# Redesigning a minibinder for a sigma-70 family protein

Our target was an RNA polymerase sigma factor of the sigma-70 family.

Target sequence: MTLKELFSMQADLNKLKSLSMELANLEEFNPYRNNVITDMPKGGQGKDVTAWYIEEKERLRGKIKTYEEKLRRDRAKVEAFIAAAPHPESEIIRYRVINDLSWDDIGAIVGYSRSWVSKVFYRYIKKTEKTESSLDSRARV

Starting minibinder: SEAERERRLEEEERQAFERLAHLDRIAGPPPDGLEALPPEQRAAVERQMDEATRVLDRLAAERQ

Structure prediction before any mutation:
């Protein structure tokens, strides 16, 4: 598993937060609930604003659903990687990748210095990249 | 371009991991390898580990 793949779950969460904020902002300007539409330019724009509102809301909901599915897949990959890792690597990886703790916070929890914790993390990721290549050539089914 | 950016990040990552692999040969595998070294050599290895892992921390932050 690469560093990019390992942190893709956090990237998905950040994107979902951004999309959820966009949807909440859009719903705040709901033409059926608020007088915000009455302050907009008049004429036939009422129909155009309503169609735009429905279409934009559907677009955002579609993107949110796409990223929720991606997050589920990315989290499943990370959880599988953690489950295969021995102590203490499994816990360090979970704290850093799932819980988004700093190296200092993780060090306080596990009883090692920041530099020890970060080194153990990165060394294991690199080791498993090489081992996965070897195990693929030796693995049955 | 994004492709060139990705290649640059991958090269920096590769170099940092090679530095850690070299340091592991000196210190042995964690957690106990460093304790076998003389104190001055241990401090030098730890400083070099910190430098390599700071590069990796920055690369990880760029991917969030």
């Amino acid at each position: 598993m690469t560093l990019k793949e390992l942190f893709s779950m956090q990237a998905d969460l950040n994107k979902l937060k951004s999309l959820s904020m966009e949807l909440a902002n859009l719903e705040e300007f709901n033409p059926y609930r608020n007088n915000v539409i009455t302050d907009m330019p008049k004429g036939g724009q009422g129909k155009d604003v309503t169609a735009w509102y429905i279409e934009e809301k559907e677009r955002l909901r579609g993107k949110i659903k796409t990223y929720e599915e991606k997050l589920r897949r990315d989290r499943a990959k990370v959880e599988a990687f953690i489950a295969a890792a021995p102590h203490p690597e499994s816990e360090i990886i979970r704290y850093r990748v799932i819980n988004d703790l700093s190296w200092d916070d993780i060090g306080a929890i596990v009883g090692y210095s920041r530099s020890w914790v970060s080194k153990v993390f990165y060394r294991y990721i690199k080791k498993t990249e090489k081992t996965e290549s070897s195990l693929d050539s030796r693995a049955r089914v | 371009s994004e492709a060139e950016r990705e290649r640059r990040l991958e090269e920096e990552e590769r170099q940092a991991f090679e530095r850690l692999a070299h340091l592991d040969r000196i210190a042995g595998p964690p957690p106990d390898g460093l304790e076998a070294l003389p104190p001055e050599q241990r401090a030098a290895v730890e400083r070099q580990m910190d430098e390599a892992t700071r590069v990796l921390d920055r690369l990880a932050a760029e991917r969030q």

Every structure and every change in binding here was predicted by computer, and none was measured at the bench.

## 1. P29->Y + D57->E + R63->F

We began with P29->Y + D57->E + R63->F in the binder, and the computed result was weaker binding. These substitutions put aromatic rings in a loop and in helix 3, and lengthened an acidic side chain. Neither version had a reliable placement on the target, so contacts offered no explanation. The starting design remained our reference, the best design so far.

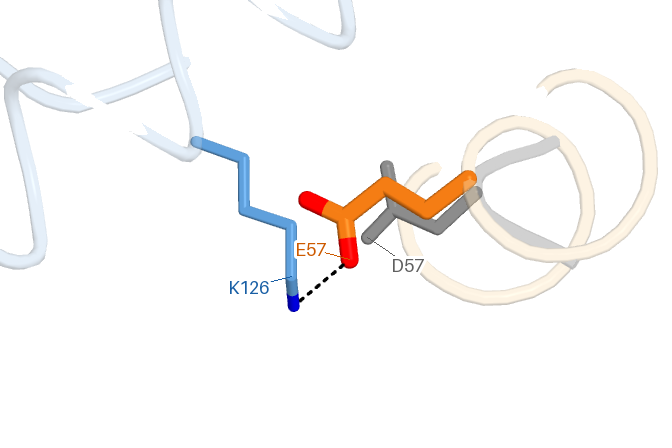
D57->E near target K126, with the old binder overlaid on the new pose, the old side chain gray, the new one orange and target residues blue. In every panel, a dashed line is a polar contact in that particular model; the description keeps to bonds found in a majority of the models.

## 2. D32->E

The D32->E change seemed to help predicted binding. It added a methylene in helix 2 while keeping the negative charge. The model could now place the binder, yet E32 made no consistent contact with the target, so the reason for the gain was unclear. This variant became the reference.

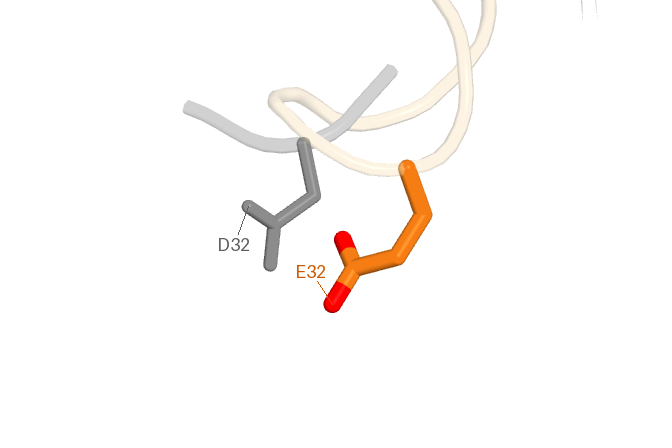
D32->E, with the old binder overlaid on the new pose and no target residue close enough to draw.

## 3. M49->I

Next, M49->I was evaluated for its effect on binding, and the prediction was strongly favorable. In helix 3, methionine and isoleucine both rested against target S115 and K119. Elsewhere, binder P30 gained contact with target V120, and binder R54 was no longer close to the like charge of target R114. The stiffer, branched isoleucine may have seated the helix better against the same partners. We carried I49 forward.

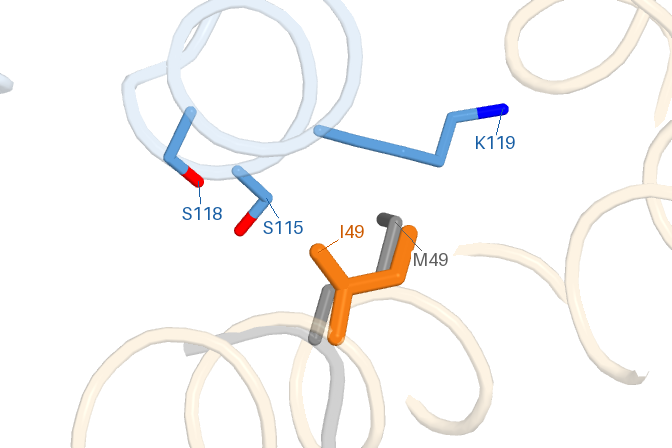
M49->I beside target S115, S118 and K119.

## 4. E10->D

When we put E10->D into the binder, predicted affinity fell. Neither acid at this helix 1 position engaged the target consistently, so the contacts did not account for the drop. The reference kept E10.

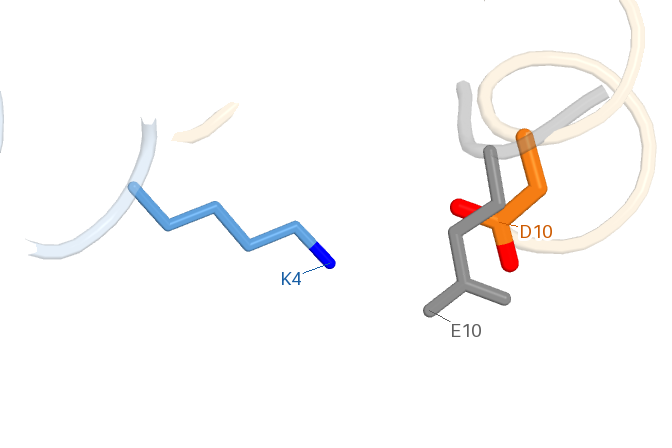
E10->D near target K4.

## 5. E13->K

Predicted binding with E13->K worsened sharply. The glutamate in helix 1 had only grazed target L3, yet with lysine there, the binder could not be placed reliably. Think about the charge: this face of the target is rich in lysine and arginine, and swapping an acid for a base plausibly made the approach less favorable. E13 stayed.

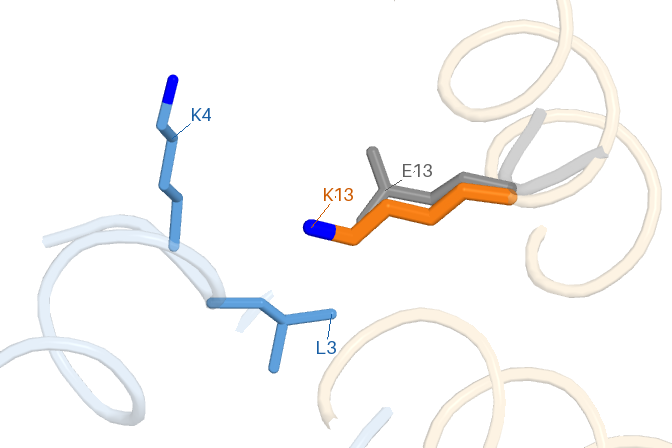
E13->K near target L3 and K4, with the variant overlaid on the earlier pose.

## 6. Q64->A

For Q64->A, the calculation gave weaker binding. At the binder's C terminus, glutamine had hydrogen-bonded to target Q10 and leaned on target A11. Alanine lay against target F7 instead, and binder R54 was again close to target R114. A methyl group cannot replace the reach or polarity of an amide, which may explain the loss. We kept Q64.

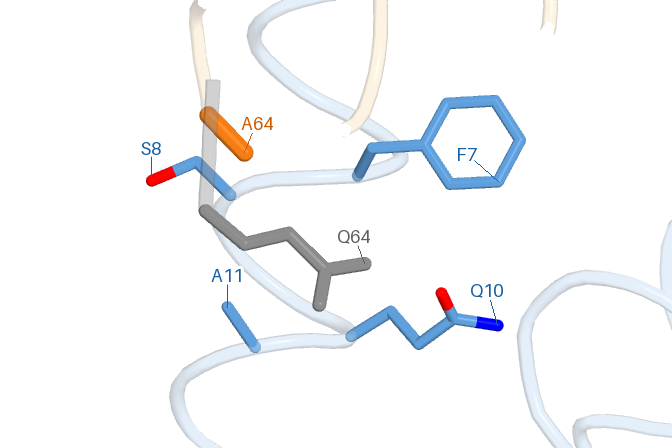
Q64->A beside target F7, S8, Q10 and A11.

## 7. L34->I + E46->Q + T53->L

The L34->I + E46->Q + T53->L combination seemed to hurt predicted binding badly. L34, in helix 2, had rested on target W116. In helix 3, E46 had hydrogen-bonded to target S113 and S115, the latter through backbone, while T53 had hydrogen-bonded to target S118 and packed against S118 and Y122.

The variant had no dependable pose. It had reshaped a hydrophobic contact and removed both a charge and a hydroxyl, and any of these could have mattered. The reference stood.

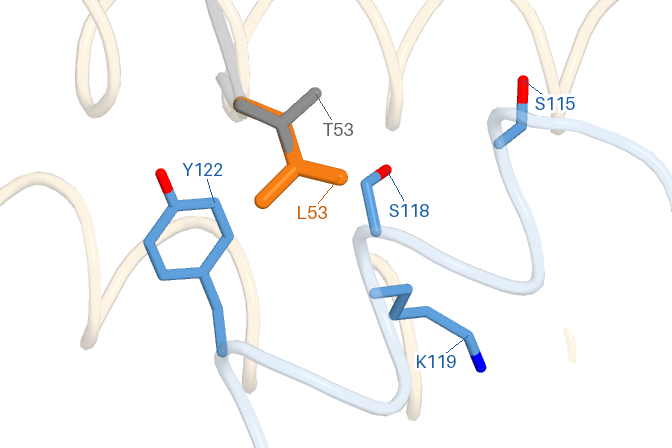
T53->L among target S115, S118, K119 and Y122, with the variant overlaid on the earlier pose.

## 8. E10->D + F17->V + P30->T

We then evaluated E10->D + F17->V + P30->T, and the computed verdict was strongly favorable. D10 still had no consistent partner. In helix 1, F17 had touched target L3, Y122 and K126, whereas the smaller valine touched only K126. In the loop, P30 had lain against target W116, V120 and R123, whereas threonine made a backbone hydrogen bond to W116.

Now look further along the binder. E6 gained a salt bridge to target K4, E13 gained one to target K126, and L20 met target R123, although E46 lost its backbone bond to target S115. Perhaps removing the bulky ring let helix 1 settle beside those basic residues, but no single substitution could take the credit. All three entered the reference, including E10->D, which had been unfavorable alone.

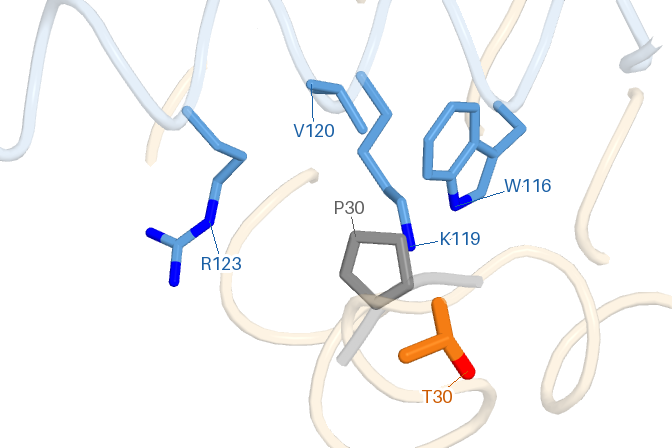
P30->T beside target W116, K119, V120 and R123.

## 9. D10->S + E46->R + R63->H

With D10->S + E46->R + R63->H in the binder, predicted affinity dropped steeply. D10 had had no regular partner, E46 had rested on target S115, and R63 had lain against target K4. Afterward, no pose was trustworthy. Removing one acid and turning another into arginine may have been a poor match for this basic surface, though the substitutions were not separated. We kept none of them.

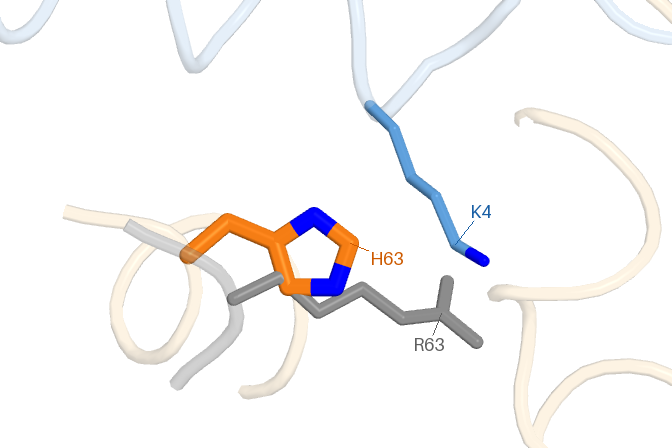
R63->H near target K4, with the variant overlaid on the earlier pose.

## 10. D10->N + E13->D + A60->L

Modelled binding with D10->N + E13->D + A60->L became far worse. Binder D10 had been free of steady contacts, but E13 had formed a salt bridge with target K126, despite the nearby negative charge of target E129. In helix 3, A60 had sat against target F7.

The model no longer placed the binder with confidence. Aspartate may have been too short for the bridge, or leucine too large beside F7. The reference was unchanged.

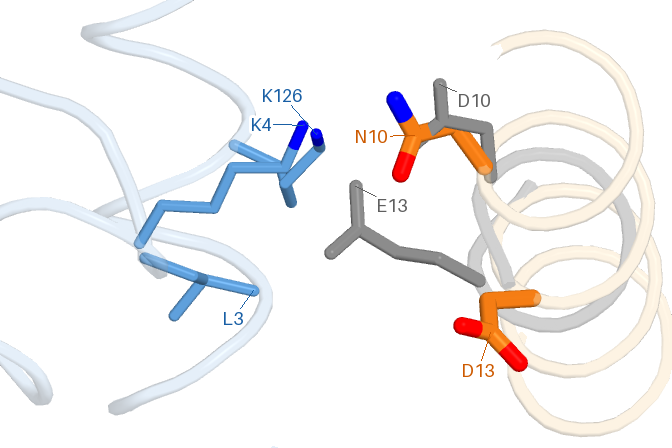
E13->D and D10->N near target L3, K4 and K126, with the variant overlaid on the earlier pose.

## 11. E6->Y + D57->P + A60->I

The computed outcome for E6->Y + D57->P + A60->I was much weaker binding. Binder E6 had paired with target K4, and A60 had touched target F7. D57 had packed on target W103 and hydrogen-bonded to W103 and Y122, with a backbone bond to Y122 as well.

No reliable pose remained. Proline was a natural suspect, since it removes the carboxylate and tends to break a helix, but this step could not single it out. We set the variant aside.

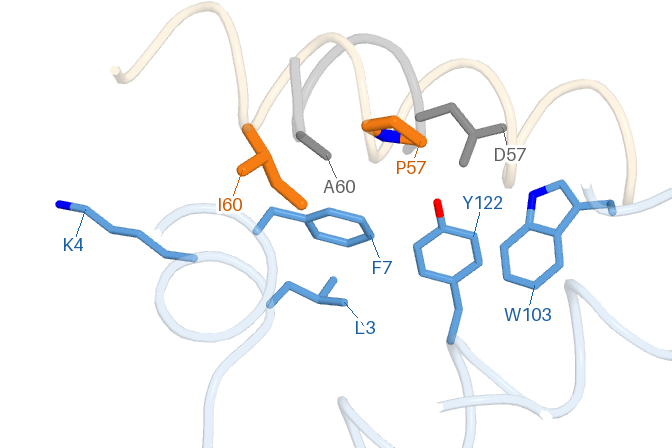
D57->P and A60->I among target L3, K4, F7, W103 and Y122.

## 12. D50->A

The D50->A change appeared very damaging to predicted binding. From helix 3, the aspartate had made a salt bridge with target R114 and a hydrogen bond with target S115. Alanine held no steady contact at all. With only one residue changed, this was good evidence that the carboxylate served as an anchor. D50 stayed.

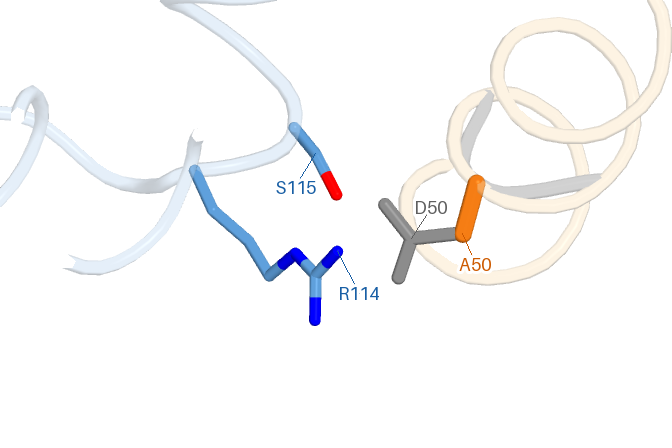
D50->A beside target R114 and S115.

## 13. V17->Y + T30->D + I49->M

V17->Y + T30->D + I49->M was assessed next, and the prediction was strongly unfavorable. Binder V17 had touched target K126, T30 had made its backbone bond to target W116, and I49 had packed against target S115 and K119. The variant could not be positioned reliably. Restoring a ring at 17 and methionine at 49 ran against earlier gains, although the new charge at 30 might also have contributed. The reference stood.

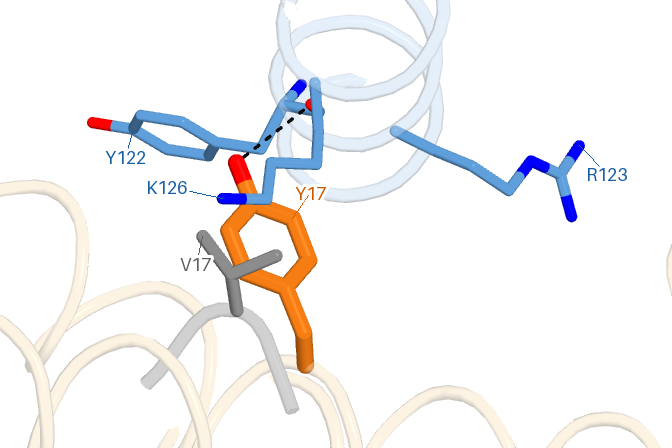
V17->Y beside target Y122, R123 and K126.

## 14. E6->D

When we introduced E6->D, predicted affinity roughly held. The shorter acid in helix 1 lost the salt bridge to target K4 and found no steady replacement. That bridge apparently contributed little, so a visible contact need not be an important one. With no clear gain, we retained E6.

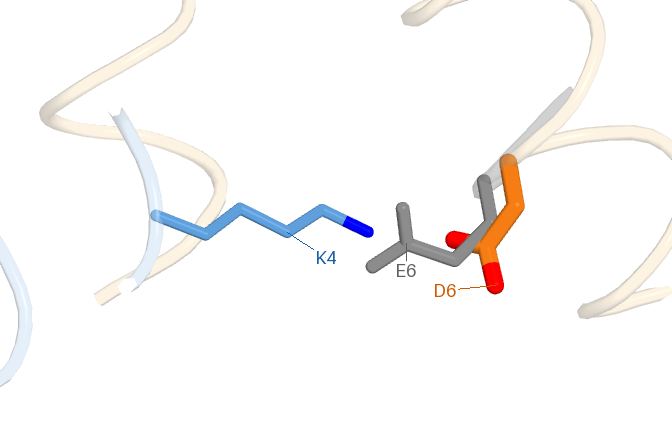
E6->D near target K4.

## 15. Q64->N

Predicted binding with Q64->N stayed about the same. In this reference, the terminal glutamine simply rested on target A11, and asparagine did likewise. Binder L20 meanwhile traded its contact with target R123 for one with Y122. Remember that alanine had fared worse in an earlier reference and had not kept the A11 contact, which suggested that either amide could do this job. Q64 remained.

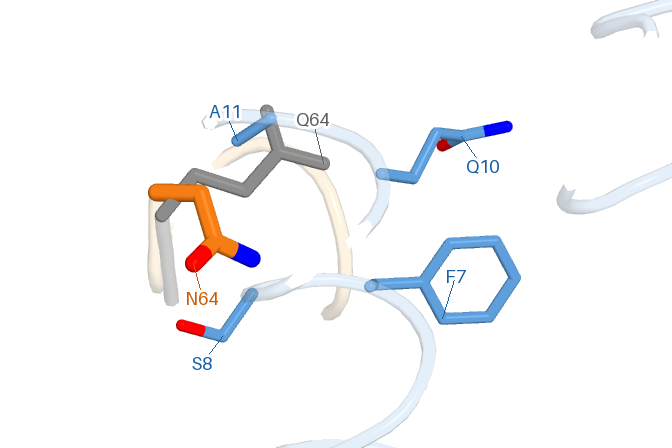
Q64->N beside target F7, S8, Q10 and A11.

## 16. P29->E

For P29->E, the model predicted far weaker binding. The loop proline had made a backbone hydrogen bond to target W116. With glutamate, the binder adopted a different pose, in which E29 only brushed target K63. Proline restricts the backbone and may have held the loop in shape for W116. Adding negative charge was evidently no general recipe, and we kept P29.

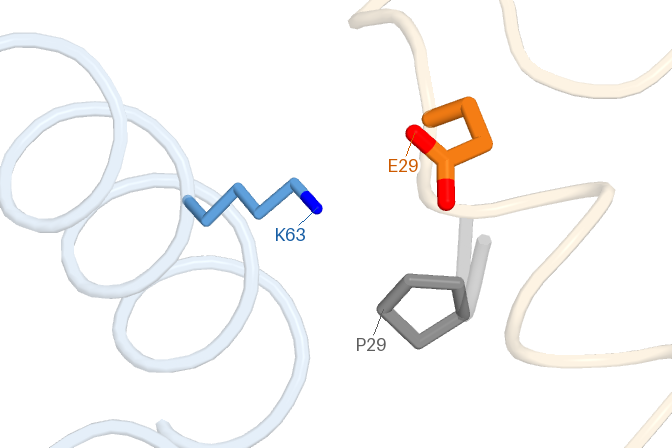
P29->E near target K63, with the old binder overlaid on the new pose.

## 17. P31->F

The P31->F change seemed to cost a great deal of predicted affinity. In helix 2, proline had nestled against target Y112 and W116. Phenylalanine kept W116 but lost Y112, and the pose shifted. Proline's compact ring often stacks well on aromatic side chains, and the larger replacement probably could not fit the same way. P31 stayed.

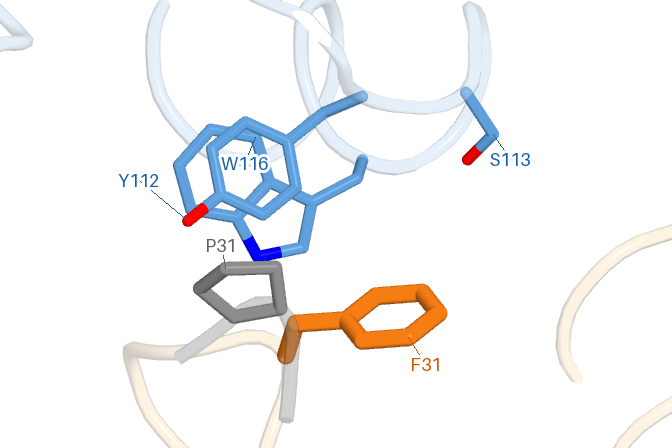
P31->F beside target Y112, S113 and W116.

## 18. R63->L

We evaluated R63->L, and the computed call was unfavorable. Near the end of helix 3, arginine had lain against target K4. In a shifted pose, leucine instead packed on target K119 and Y122 and made a backbone hydrogen bond to target R123, while binder T53 lost contact with target W103. The new contacts apparently did not repay the disturbance to the helix's seating. We kept R63.

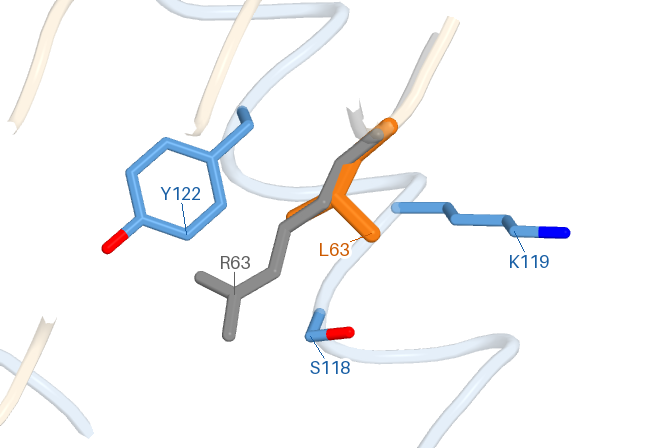
R63->L near target S118, K119 and Y122, with the old binder overlaid on the new pose.

## 19. L34->A

When we put L34->A into the binder, predicted affinity fell sharply. From helix 2, leucine had packed against target W116, which alanine scarcely reached. The likely cost was the loss of hydrophobic cover over the tryptophan ring. The reference kept L34.

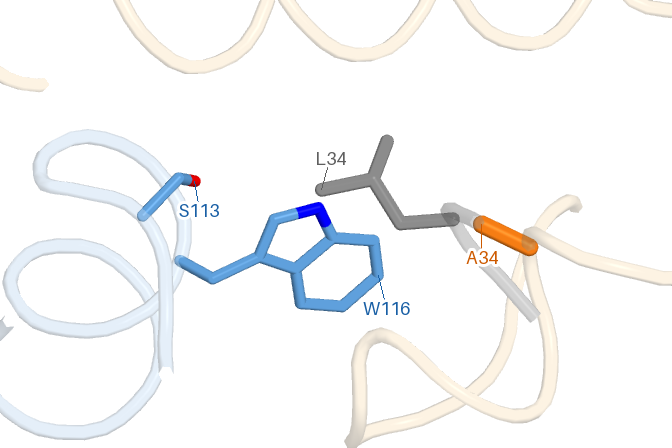
L34->A beside target S113 and W116.

## The resulting design

The best design overall came from step 8 and carried E10->D + F17->V + P30->T + D32->E + M49->I. It had a confidently modelled interface and far better predicted binding than the start.

Final sequence: SEAERERRLDEEERQAVERLAHLDRIAGPTPEGLEALPPEQRAAVERQIDEATRVLDRLAAERQ

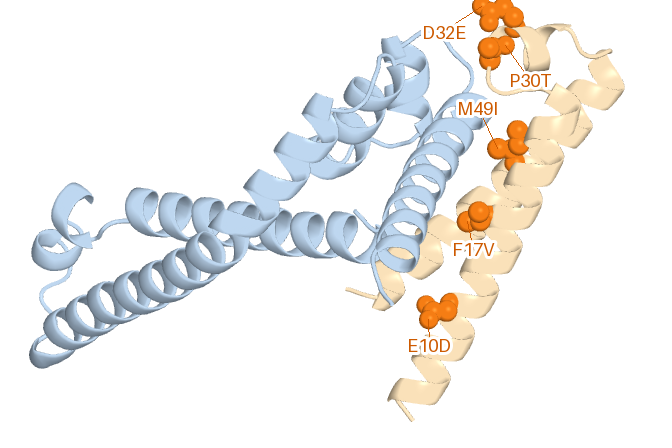
The whole final complex, with the target pale blue, the binder pale orange and the side chains that differ from the start as orange spheres.

## What this target wants from a binder

So what did the predictions favor? Around target W116, they favored a shaped loop and snug hydrophobic packing: binder P29 for its backbone bond, compact P31 against Y112 and W116, and L34 to cover the tryptophan. Single substitutions at each were very costly.

Along helix 3, they favored branched I49 against target S115 and K119, and the D50 carboxylate at target R114 and S115. Binder T53 and D57 supplied hydrogen bonds to target S118, W103 and Y122, and small A60 sat against target F7, though those three were only changed in combinations. At the tail, R63 was preferred to leucine, and either amide served at 64.

On helix 1, the favored design presented acids to the target's bases, with E13 at K126 and the untested D24 at K119 and R123, while the bridge from binder E6 appeared dispensable. Binder V17 and T30 belonged to a large gain, but only as part of a group.

The predictions argued against turning the binder's acids into bases, removing the charge at 50, replacing the prolines at 29 and 31, or trimming L34. They favored side chains whose size and charge preserved the binder's seating, even over ones that made more contacts.